User: The target is the ferric uptake regulation protein from Gammaproteobacteria.

Target sequence: MNESKNKQADSHDYSDHSACIEDAISKAEIVCKNKSLRFTKIRRKVLQLICSSHKPLGAYDILDCLRKEGIKAEPPTVYRALGFLIEAELAHRLDTLNAFIGCVNPETSHQGQFLICRDCKRVSEMNDNEIIELINSKAIKNGFSATQQMLEIEGQCNECK

Starting minibinder: NEYEKFDPAKYLDAFLEIIKKVKGEEAKKRLQNGDGLEEDKGFFEFLEENEEYKEEFIRLLEQ

The predicted pose of the binder on its target:
């Protein structure tokens, strides 16, 4: 009898997406508390912005969003917040796009596997343990102990076909 | 913008070192804690007016 999911699908995720964002922010608060890191209002807002977007945001996209909300921000303000979030492992930089995404599961090990659509620029995270294990195995055979893996896979999503 | 290509973590480190040289260790510590929005204002204009600090900032970004 509950058919509300049709409206949420048409709005493209706002109800499910918002709950996921609030969960990611709550987890980030816990991470910062455990590491004795100060999670300021600006740091929180930048994380909210990059988590709420289905497209990765560049630093100047973030600056524009902050200014539209009436926050006094300058380019260094954004870069300092991003630097904090990346060092705390709450955000990722995507080199392919020179843009940023939020980590929705910051409490776990962060082996990044990202699928980037070249047409719509949407990014999805693939967390495939078989790929992680295979790459680790090959690295060991090459005399290397991997501590982090970051995969950026560019292609075309089914919706852009 | 010419600084967008650099890792924000390197940007943060370089920014903090310039602030330390210009305003001292206490200013650096406030900025590390997320305070100091006033120091963000006009930073790029400051670099354009002070070539020695601009060169040092770029050197730090490239290391």
């Amino acid at each position: 009898m509950n058919e509300s999911k049709n409206k949420q699908a048409d709005s493209h995720d706002y109800s499910d997406h918002s709950a996921c964002i609030e969960d990611a922010i709550s987890k980030a608060e816990i991470v910062c508390k455990n590491k004795s890191l100060r999670f300021t209002k600006i740091r929180r807002k930048v994380l909210q912005l990059i988590c709420s977007s289905h497209k990765p945001l560049g630093a100047y996209d973030i600056l524009d969003c902050l200014r539209k909300e009436g926050i006094k921000a300058e380019p260094p303000t954004v870069y300092r917040a991003l630097g904090f979030l990346i060092e705390a492992e709450l955000a990722h930089r995507l080199d392919t796009l020179n843009a940023f995404i939020g980590c929705v599961n910051p409490e776990t090990s962060h082996q990044g596997q990202f699928l980037i659509c070249r047409d719509c620029k949407r990014v999805s995270e693939m967390n495939d343990n078989e790929i992680i294990e295979l790459i680790n195995s090959k690295a060991i055979k090459n005399g290397f102990s991997a501590t982090q893996q970051m995969l950026e896979i560019e292609g075309q999503c089914n919706e852009c076909k | 913008n010419e600084y967008e290509k650099f890792d924000p973590a390197k940007y943060l480190d370089a920014f903090l070192e310039i602030i330390k040289k210009v305003k001292g260790e206490e200013a650096k510590k406030r900025l590390q804690n997320g305070d100091g929005l006033e120091e963000d204002k006009g930073f790029f204009e400051f670099l354009e007016e002070n070539e020695e600090y601009k060169e040092e900032f770029i050197r730090l970004l490239e290391q």

Reply: Every structure here is predicted, and every verdict on binding is computed from those structures rather than measured.

User: What does L31E/G34Q/L37H do to the binder?

Reply: It is predicted to bind far worse, so the starting design remains the incumbent. Binder L31 hydrogen-bonds through its backbone to target R80, L37 rests against target I42 and T77, and loop residue G34 skims R38, T40, R43 and R80. The variant has no reliable placement. Losing greasy side chains or crowding the glycine's space could be responsible, but the mutations cannot be separated.

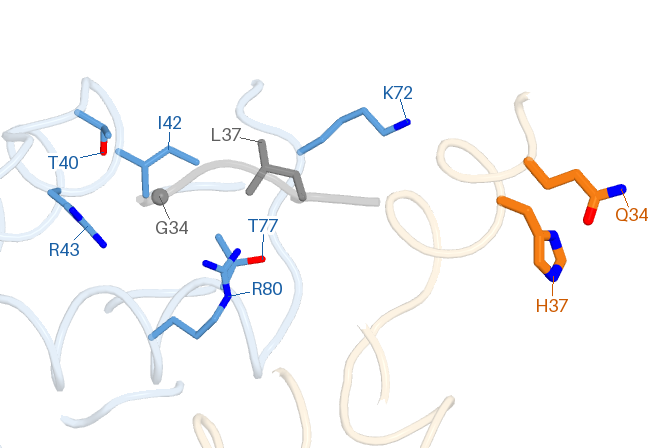
G34Q/L37H overlaid on the earlier pose near target I42, R43, T77 and R80, with old side chains gray, new ones orange and target residues blue. Here and below, any dashes link polar atoms that lie close in one sampled model; a bond that most other predictions lack is treated as absent in the text.

User: What about F43D/F44L, in helix 3?

Reply: This pair is expected to hurt badly and is dropped. Binder F43 lies against target P76, and F44 against P75. Proline rings offer a nonpolar surface that suits aromatic side chains, so a short, charged aspartate may be a poor substitute. With no trustworthy pose, the leucine's share is unknown.

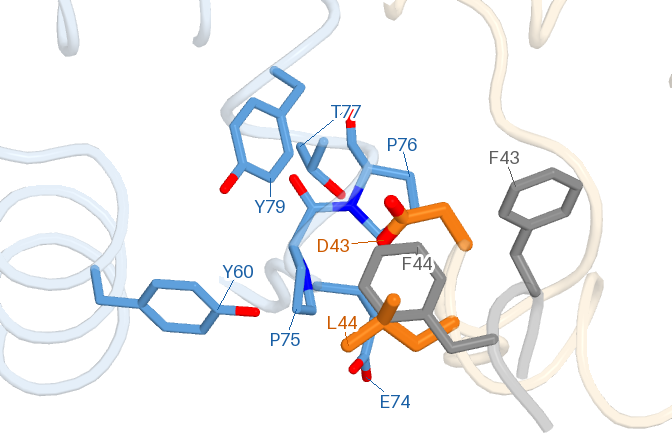
F43D/F44L overlaid on the earlier pose beside target P75 and P76.

User: How does E4T/Y11A fare?

Reply: It is computed to be unfavorable, and the incumbent stays. Binder E4, in the opening loop, leans on target Y60 and makes a backbone hydrogen bond to N98, while Y11 in helix 1 meets target Y79. Both replacements are shorter and may give up contact with those tyrosines, though the variant's position is too uncertain to tell.

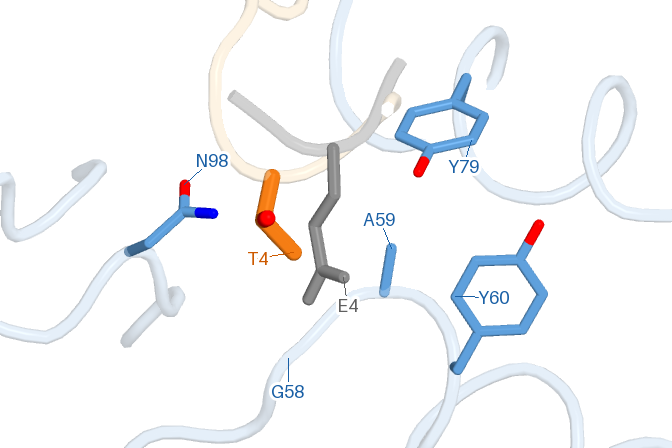
E4T overlaid on the earlier pose near target Y60, Y79 and N98.

User: And D7S/L12A?

Reply: This variant is predicted to bind better and becomes the incumbent. Binder D7, in the loop before helix 1, grazes target I86 and R93, whereas serine grazes only R93. At position 12, alanine keeps the contact that leucine makes with target R80, so a large side chain seems unnecessary there. No new contact explains the gain, and neither mutation can claim it alone.

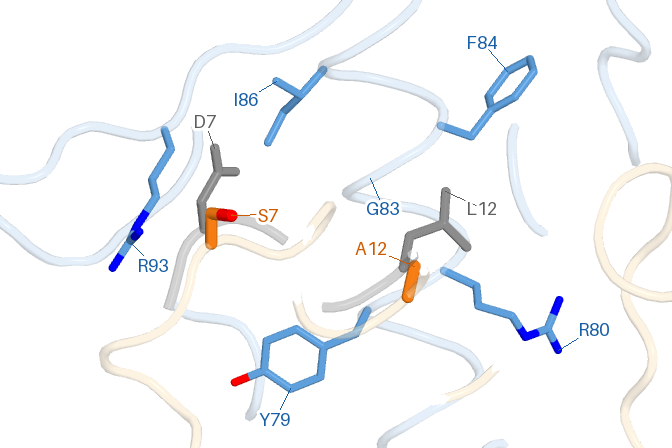
L12A and D7S with target R80, I86 and R93.

User: What happens with Y3P/F43Y?

Reply: Predicted binding is much worse, so neither mutation is kept. Binder Y3 has no consistent target contact, but proline could constrain the loop that carries E4. At position 43, tyrosine adds a polar hydroxyl to the ring that sits on target P76. Either might disturb the fit, and no dependable pose emerges to distinguish them.

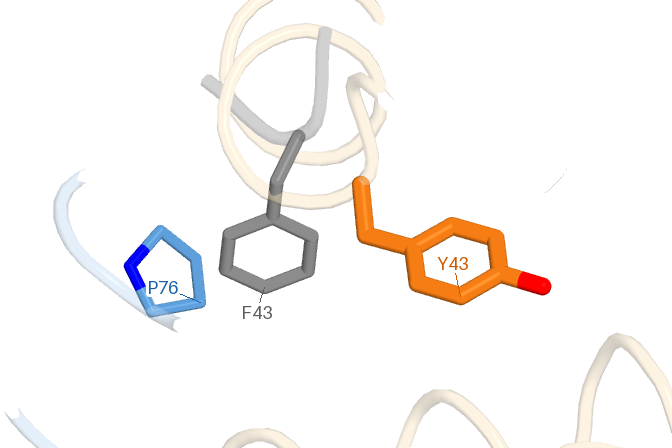
F43Y overlaid on the earlier pose beside target P76.

User: What is the prediction for A9R/D35Y?

Reply: It is strongly unfavorable in the computation and is set aside. Binder A9 only brushes target G83 and E87. D35, in the loop before helix 3, hydrogen-bonds to target T40 and the backbone of I42, and its own backbone bonds to R80. A bulky tyrosine may not fit this polar network, but the variant cannot be placed with confidence, and the arginine could contribute too.

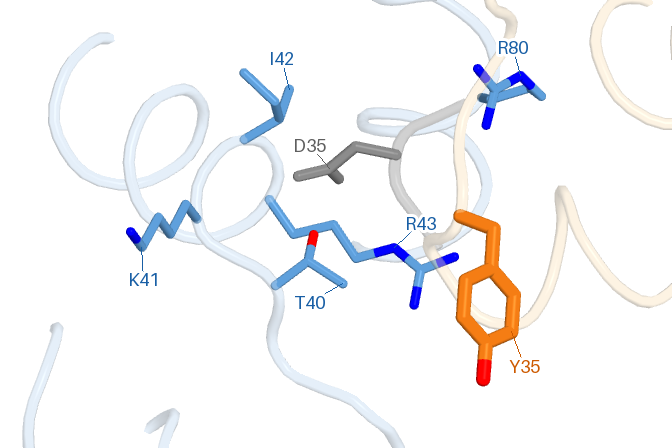
D35Y overlaid on the earlier pose among target T40, I42, R43 and R80.

User: How about L31V/D40N/K41N?

Reply: These mutations are expected to hurt greatly, leaving the incumbent unchanged. Binder D40 nestles against target E74, P76 and T77, hydrogen-bonds to T77 and forms a salt bridge with R80. Asparagine has a similar shape but lacks the charge for that bridge, making it a plausible culprit. However, L31 also contacts target R80, K41 lightly touches E74, and the variant has no convincing pose.

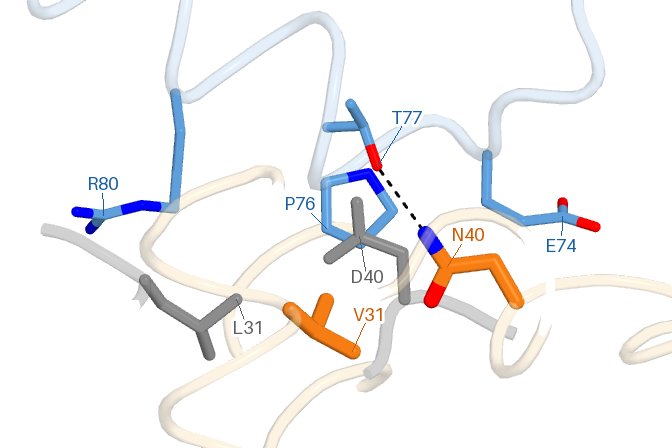
D40N and L31V with target E74, P76, T77 and R80.

User: What does L31I/Q32Y do in helix 2?

Reply: It is predicted to bind worse and is not carried forward. Binder L31 presses against target R80 and bonds to it through the backbone, but isoleucine hardly reaches it. Y32 preserves glutamine's backbone hydrogen bond to target R43. Elsewhere, binder N33 loses its bond to target R38, while F44 gains contact with P76. Isoleucine branches close to the backbone, which may unsettle this helix end, though its effect is not isolated.

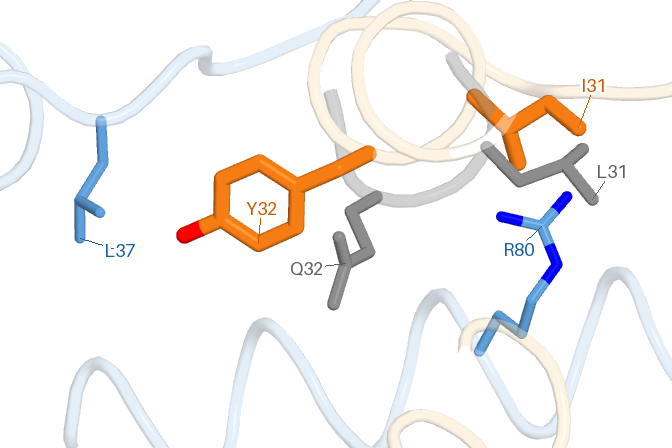
Q32Y and L31I with target L37 and R80.

User: And E4L/F15I?

Reply: The pair is computed to be highly unfavorable, so the incumbent holds. Binder E4 lies along target Y60, with backbone hydrogen bonds to R93 and N98, and F15 in helix 1 spans target P76 and R80. Leucine removes a charge, and isoleucine has less reach than phenylalanine. Without a credible pose, the cause stays open.

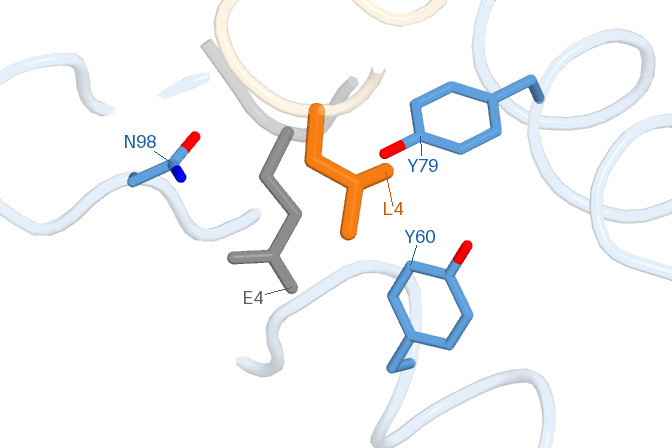
E4L overlaid on the earlier pose near target Y60, Y79 and N98.

User: What comes of A12M/K41I?

Reply: This variant is predicted to bind far worse and is discarded. Binder A12 sits against target R80, while K41 makes only glancing contact with E74, and the variant finds no reliable arrangement. Methionine might fit poorly, yet the starting design accommodates leucine there, so bulk alone is a weak explanation. Replacing lysine with a greasy, branched residue may matter as well.

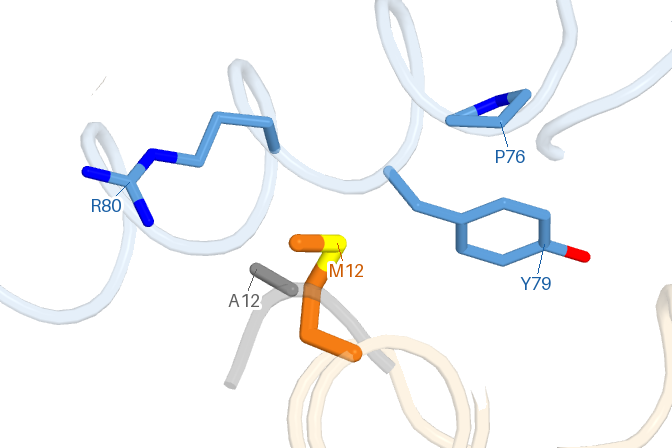
A12M with target P76, Y79 and R80.

User: How does A9V/D13K do, in helix 1?

Reply: It is expected to help, and both mutations join the incumbent. Where binder A9 merely skims target G83 and E87, valine settles against G83, I86 and E87. Binder D13 has no steady contact, and in the starting design it puts a negative charge near target E87. Lysine forms a salt bridge with that glutamate. Fuller packing and complementary charge probably both contribute, though they are not tested apart.

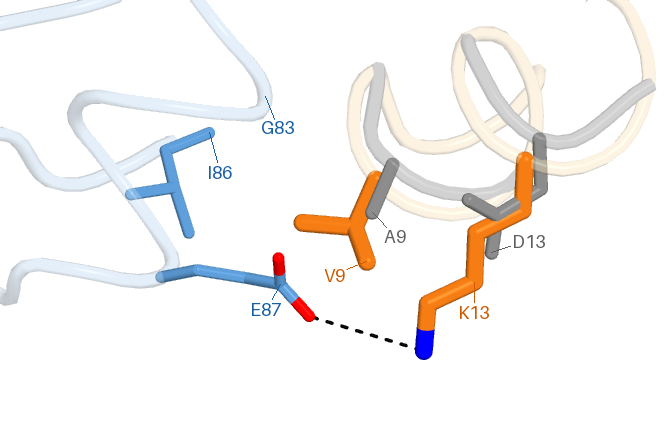
A9V and D13K with target G83, I86 and E87.

User: What about Y11H/D35Y?

Reply: Binding is predicted to be much worse, and both are rejected. Binder Y11 covers target P76 and Y79, and D35 now forms a salt bridge with target R38. Histidine offers a smaller, more polar ring, and tyrosine cannot supply aspartate's charge. The pose is unresolved, but this echoes the earlier D35Y result, again with another mutation alongside.

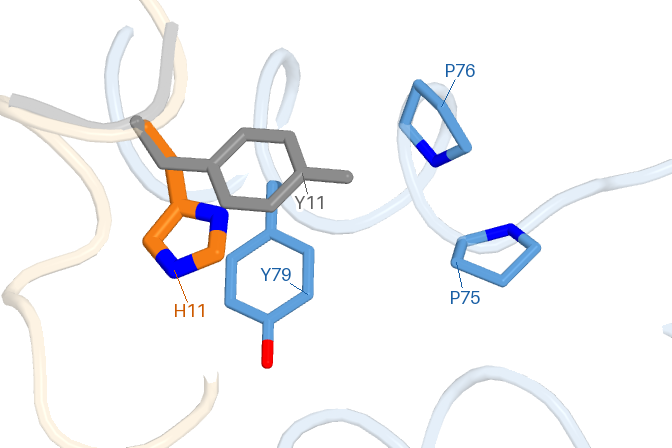
Y11H overlaid on the earlier pose near target P75, P76 and Y79.

User: What does F44E do on its own?

Reply: It is computed to be favorable and gives a new incumbent. Like phenylalanine, binder E44 contacts target P75, and it adds a hydrogen bond to Y60. That bond may outweigh the apparent costs: binder D35 loses its salt bridge to target R38, K41 loses contact with target E74, and binder E45 comes near the like-charged E74. Position 44 does not need an aromatic ring, which shifts suspicion toward F43D in the earlier pair.

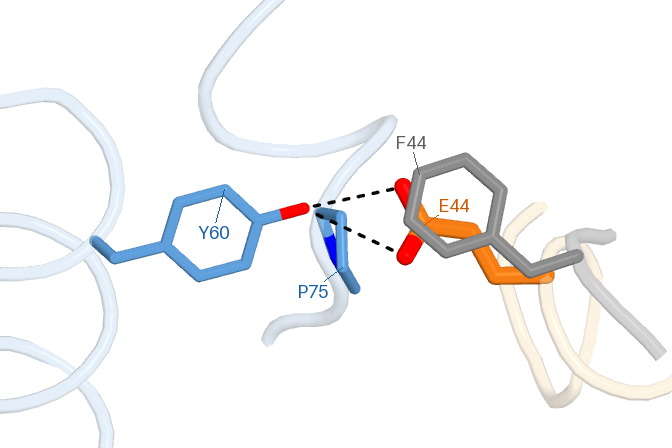
F44E with target Y60 and P75.

User: And D35K/G42K?

Reply: This is expected to hurt, so the incumbent stands. Binder D35 tucks against target T40 and I42, hydrogen-bonding to both and, through its backbone, to R80. Lysine makes no lasting contact, perhaps because a positive charge is unwelcome near the target's arginines. Binder K42 only brushes target E74, as glycine does. Binder E45 no longer sits close to E74, but that relief apparently does not compensate.

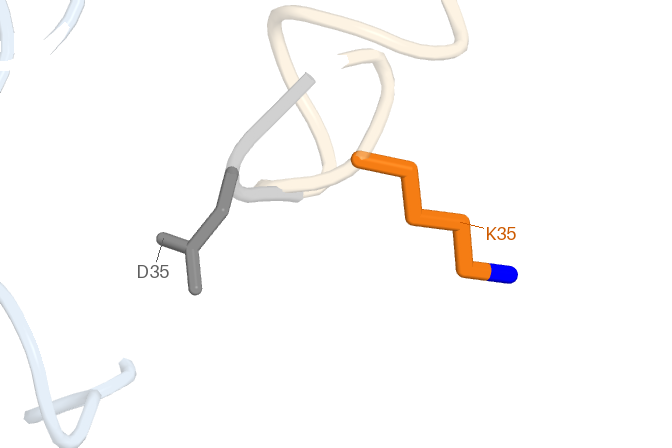
Close-up of binder mutation D35K, with the old binder overlaid on the new pose.

User: How does F15M/L37E/G42A turn out?

Reply: It is predicted to bind better and takes over as incumbent. Binder M15 keeps phenylalanine's contacts with target P76 and R80. E37 gives up leucine's contact with target T77 and just grazes K72, while A42 has no stable contact. Elsewhere, binder D35 regains its salt bridge to target R38, E44 shifts from target P75 to P76, and D40 and E45 are no longer against target E74. Better charge pairing may explain the gain, but no single mutation earns the credit.

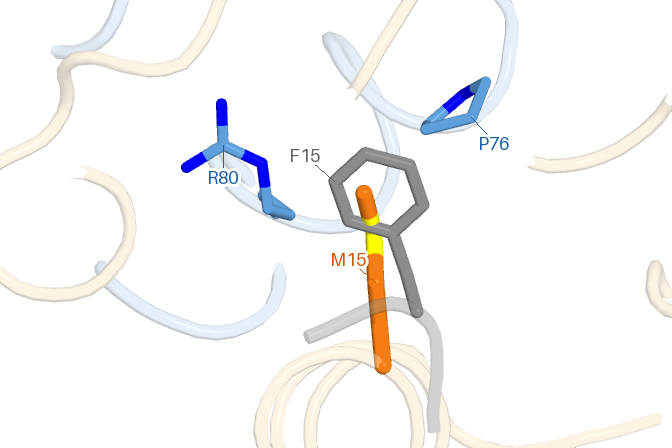
F15M with target P76 and R80.

User: What about Y11I/N33Y?

Reply: The pair is computed to be unfavorable and is not adopted. Binder I11 still meets target Y79 but loses tyrosine's contact with P76. Y33 retains asparagine's backbone hydrogen bond to target R38 and also rests against that arginine. The lost coverage of P76 seems the likelier cause, consistent with the setbacks in the rounds containing Y11A and Y11H.

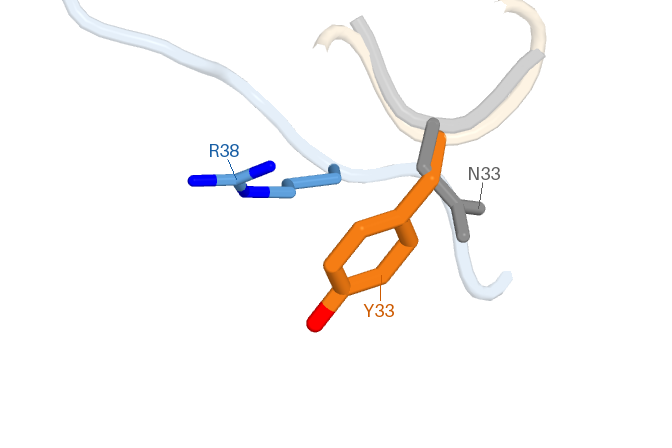
N33Y with target R38.

User: Which design is best overall, and what does this target want?

Reply: The best carries D7S/A9V/L12A/D13K/F15M/L37E/G42A/F44E. It has a confidently modelled interface and is predicted to bind far better than the start.

Final sequence: NEYEKFSPVKYAKAMLEIIKKVKGEEAKKRLQNGDGEEEDKAFEEFLEENEEYKEEFIRLLEQ

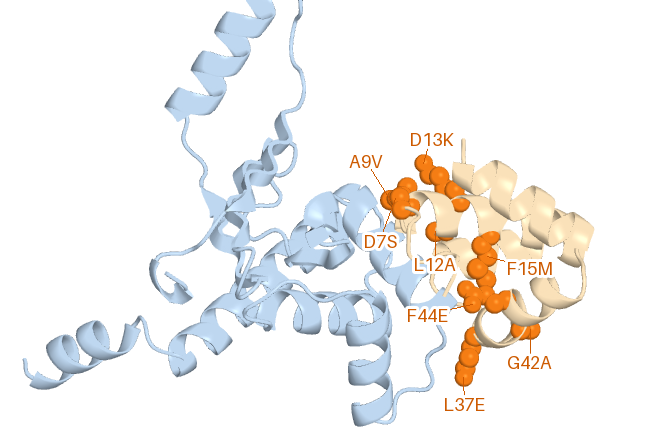
The final complex, with the target pale blue, the binder pale orange and side chains that differ from the start as orange spheres.

The predictions favor nonpolar cover for the target's helical face. Binder P8 meets target Y79, L82, I86 and F100, and V9 fits against G83 and I86. Target P76 is surrounded by binder Y11, M15, F43 and E44, while A12 and L31 lie against R80. Tyrosine is preferred at 11, phenylalanine at 43 and leucine at 31. Alanine suffices at 12, methionine serves at 15, and glutamate is favored over phenylalanine at 44.

They also favor matched charges: aspartates at binder 35 and 40 for target R38 and R80, and lysine at 13 for E87. Binder N1 and E4 hold target Y60, and backbone hydrogen bonds from positions 4, 5 and 31 to 33 secure N98, R93, R80, R43 and R38.

The models argue against replacing either aspartate, shrinking Y11, making F43 more polar, or substituting E4 or L31. Those warnings all come from combined mutations, so each is provisional, and whether any of these designs really binds is unknown.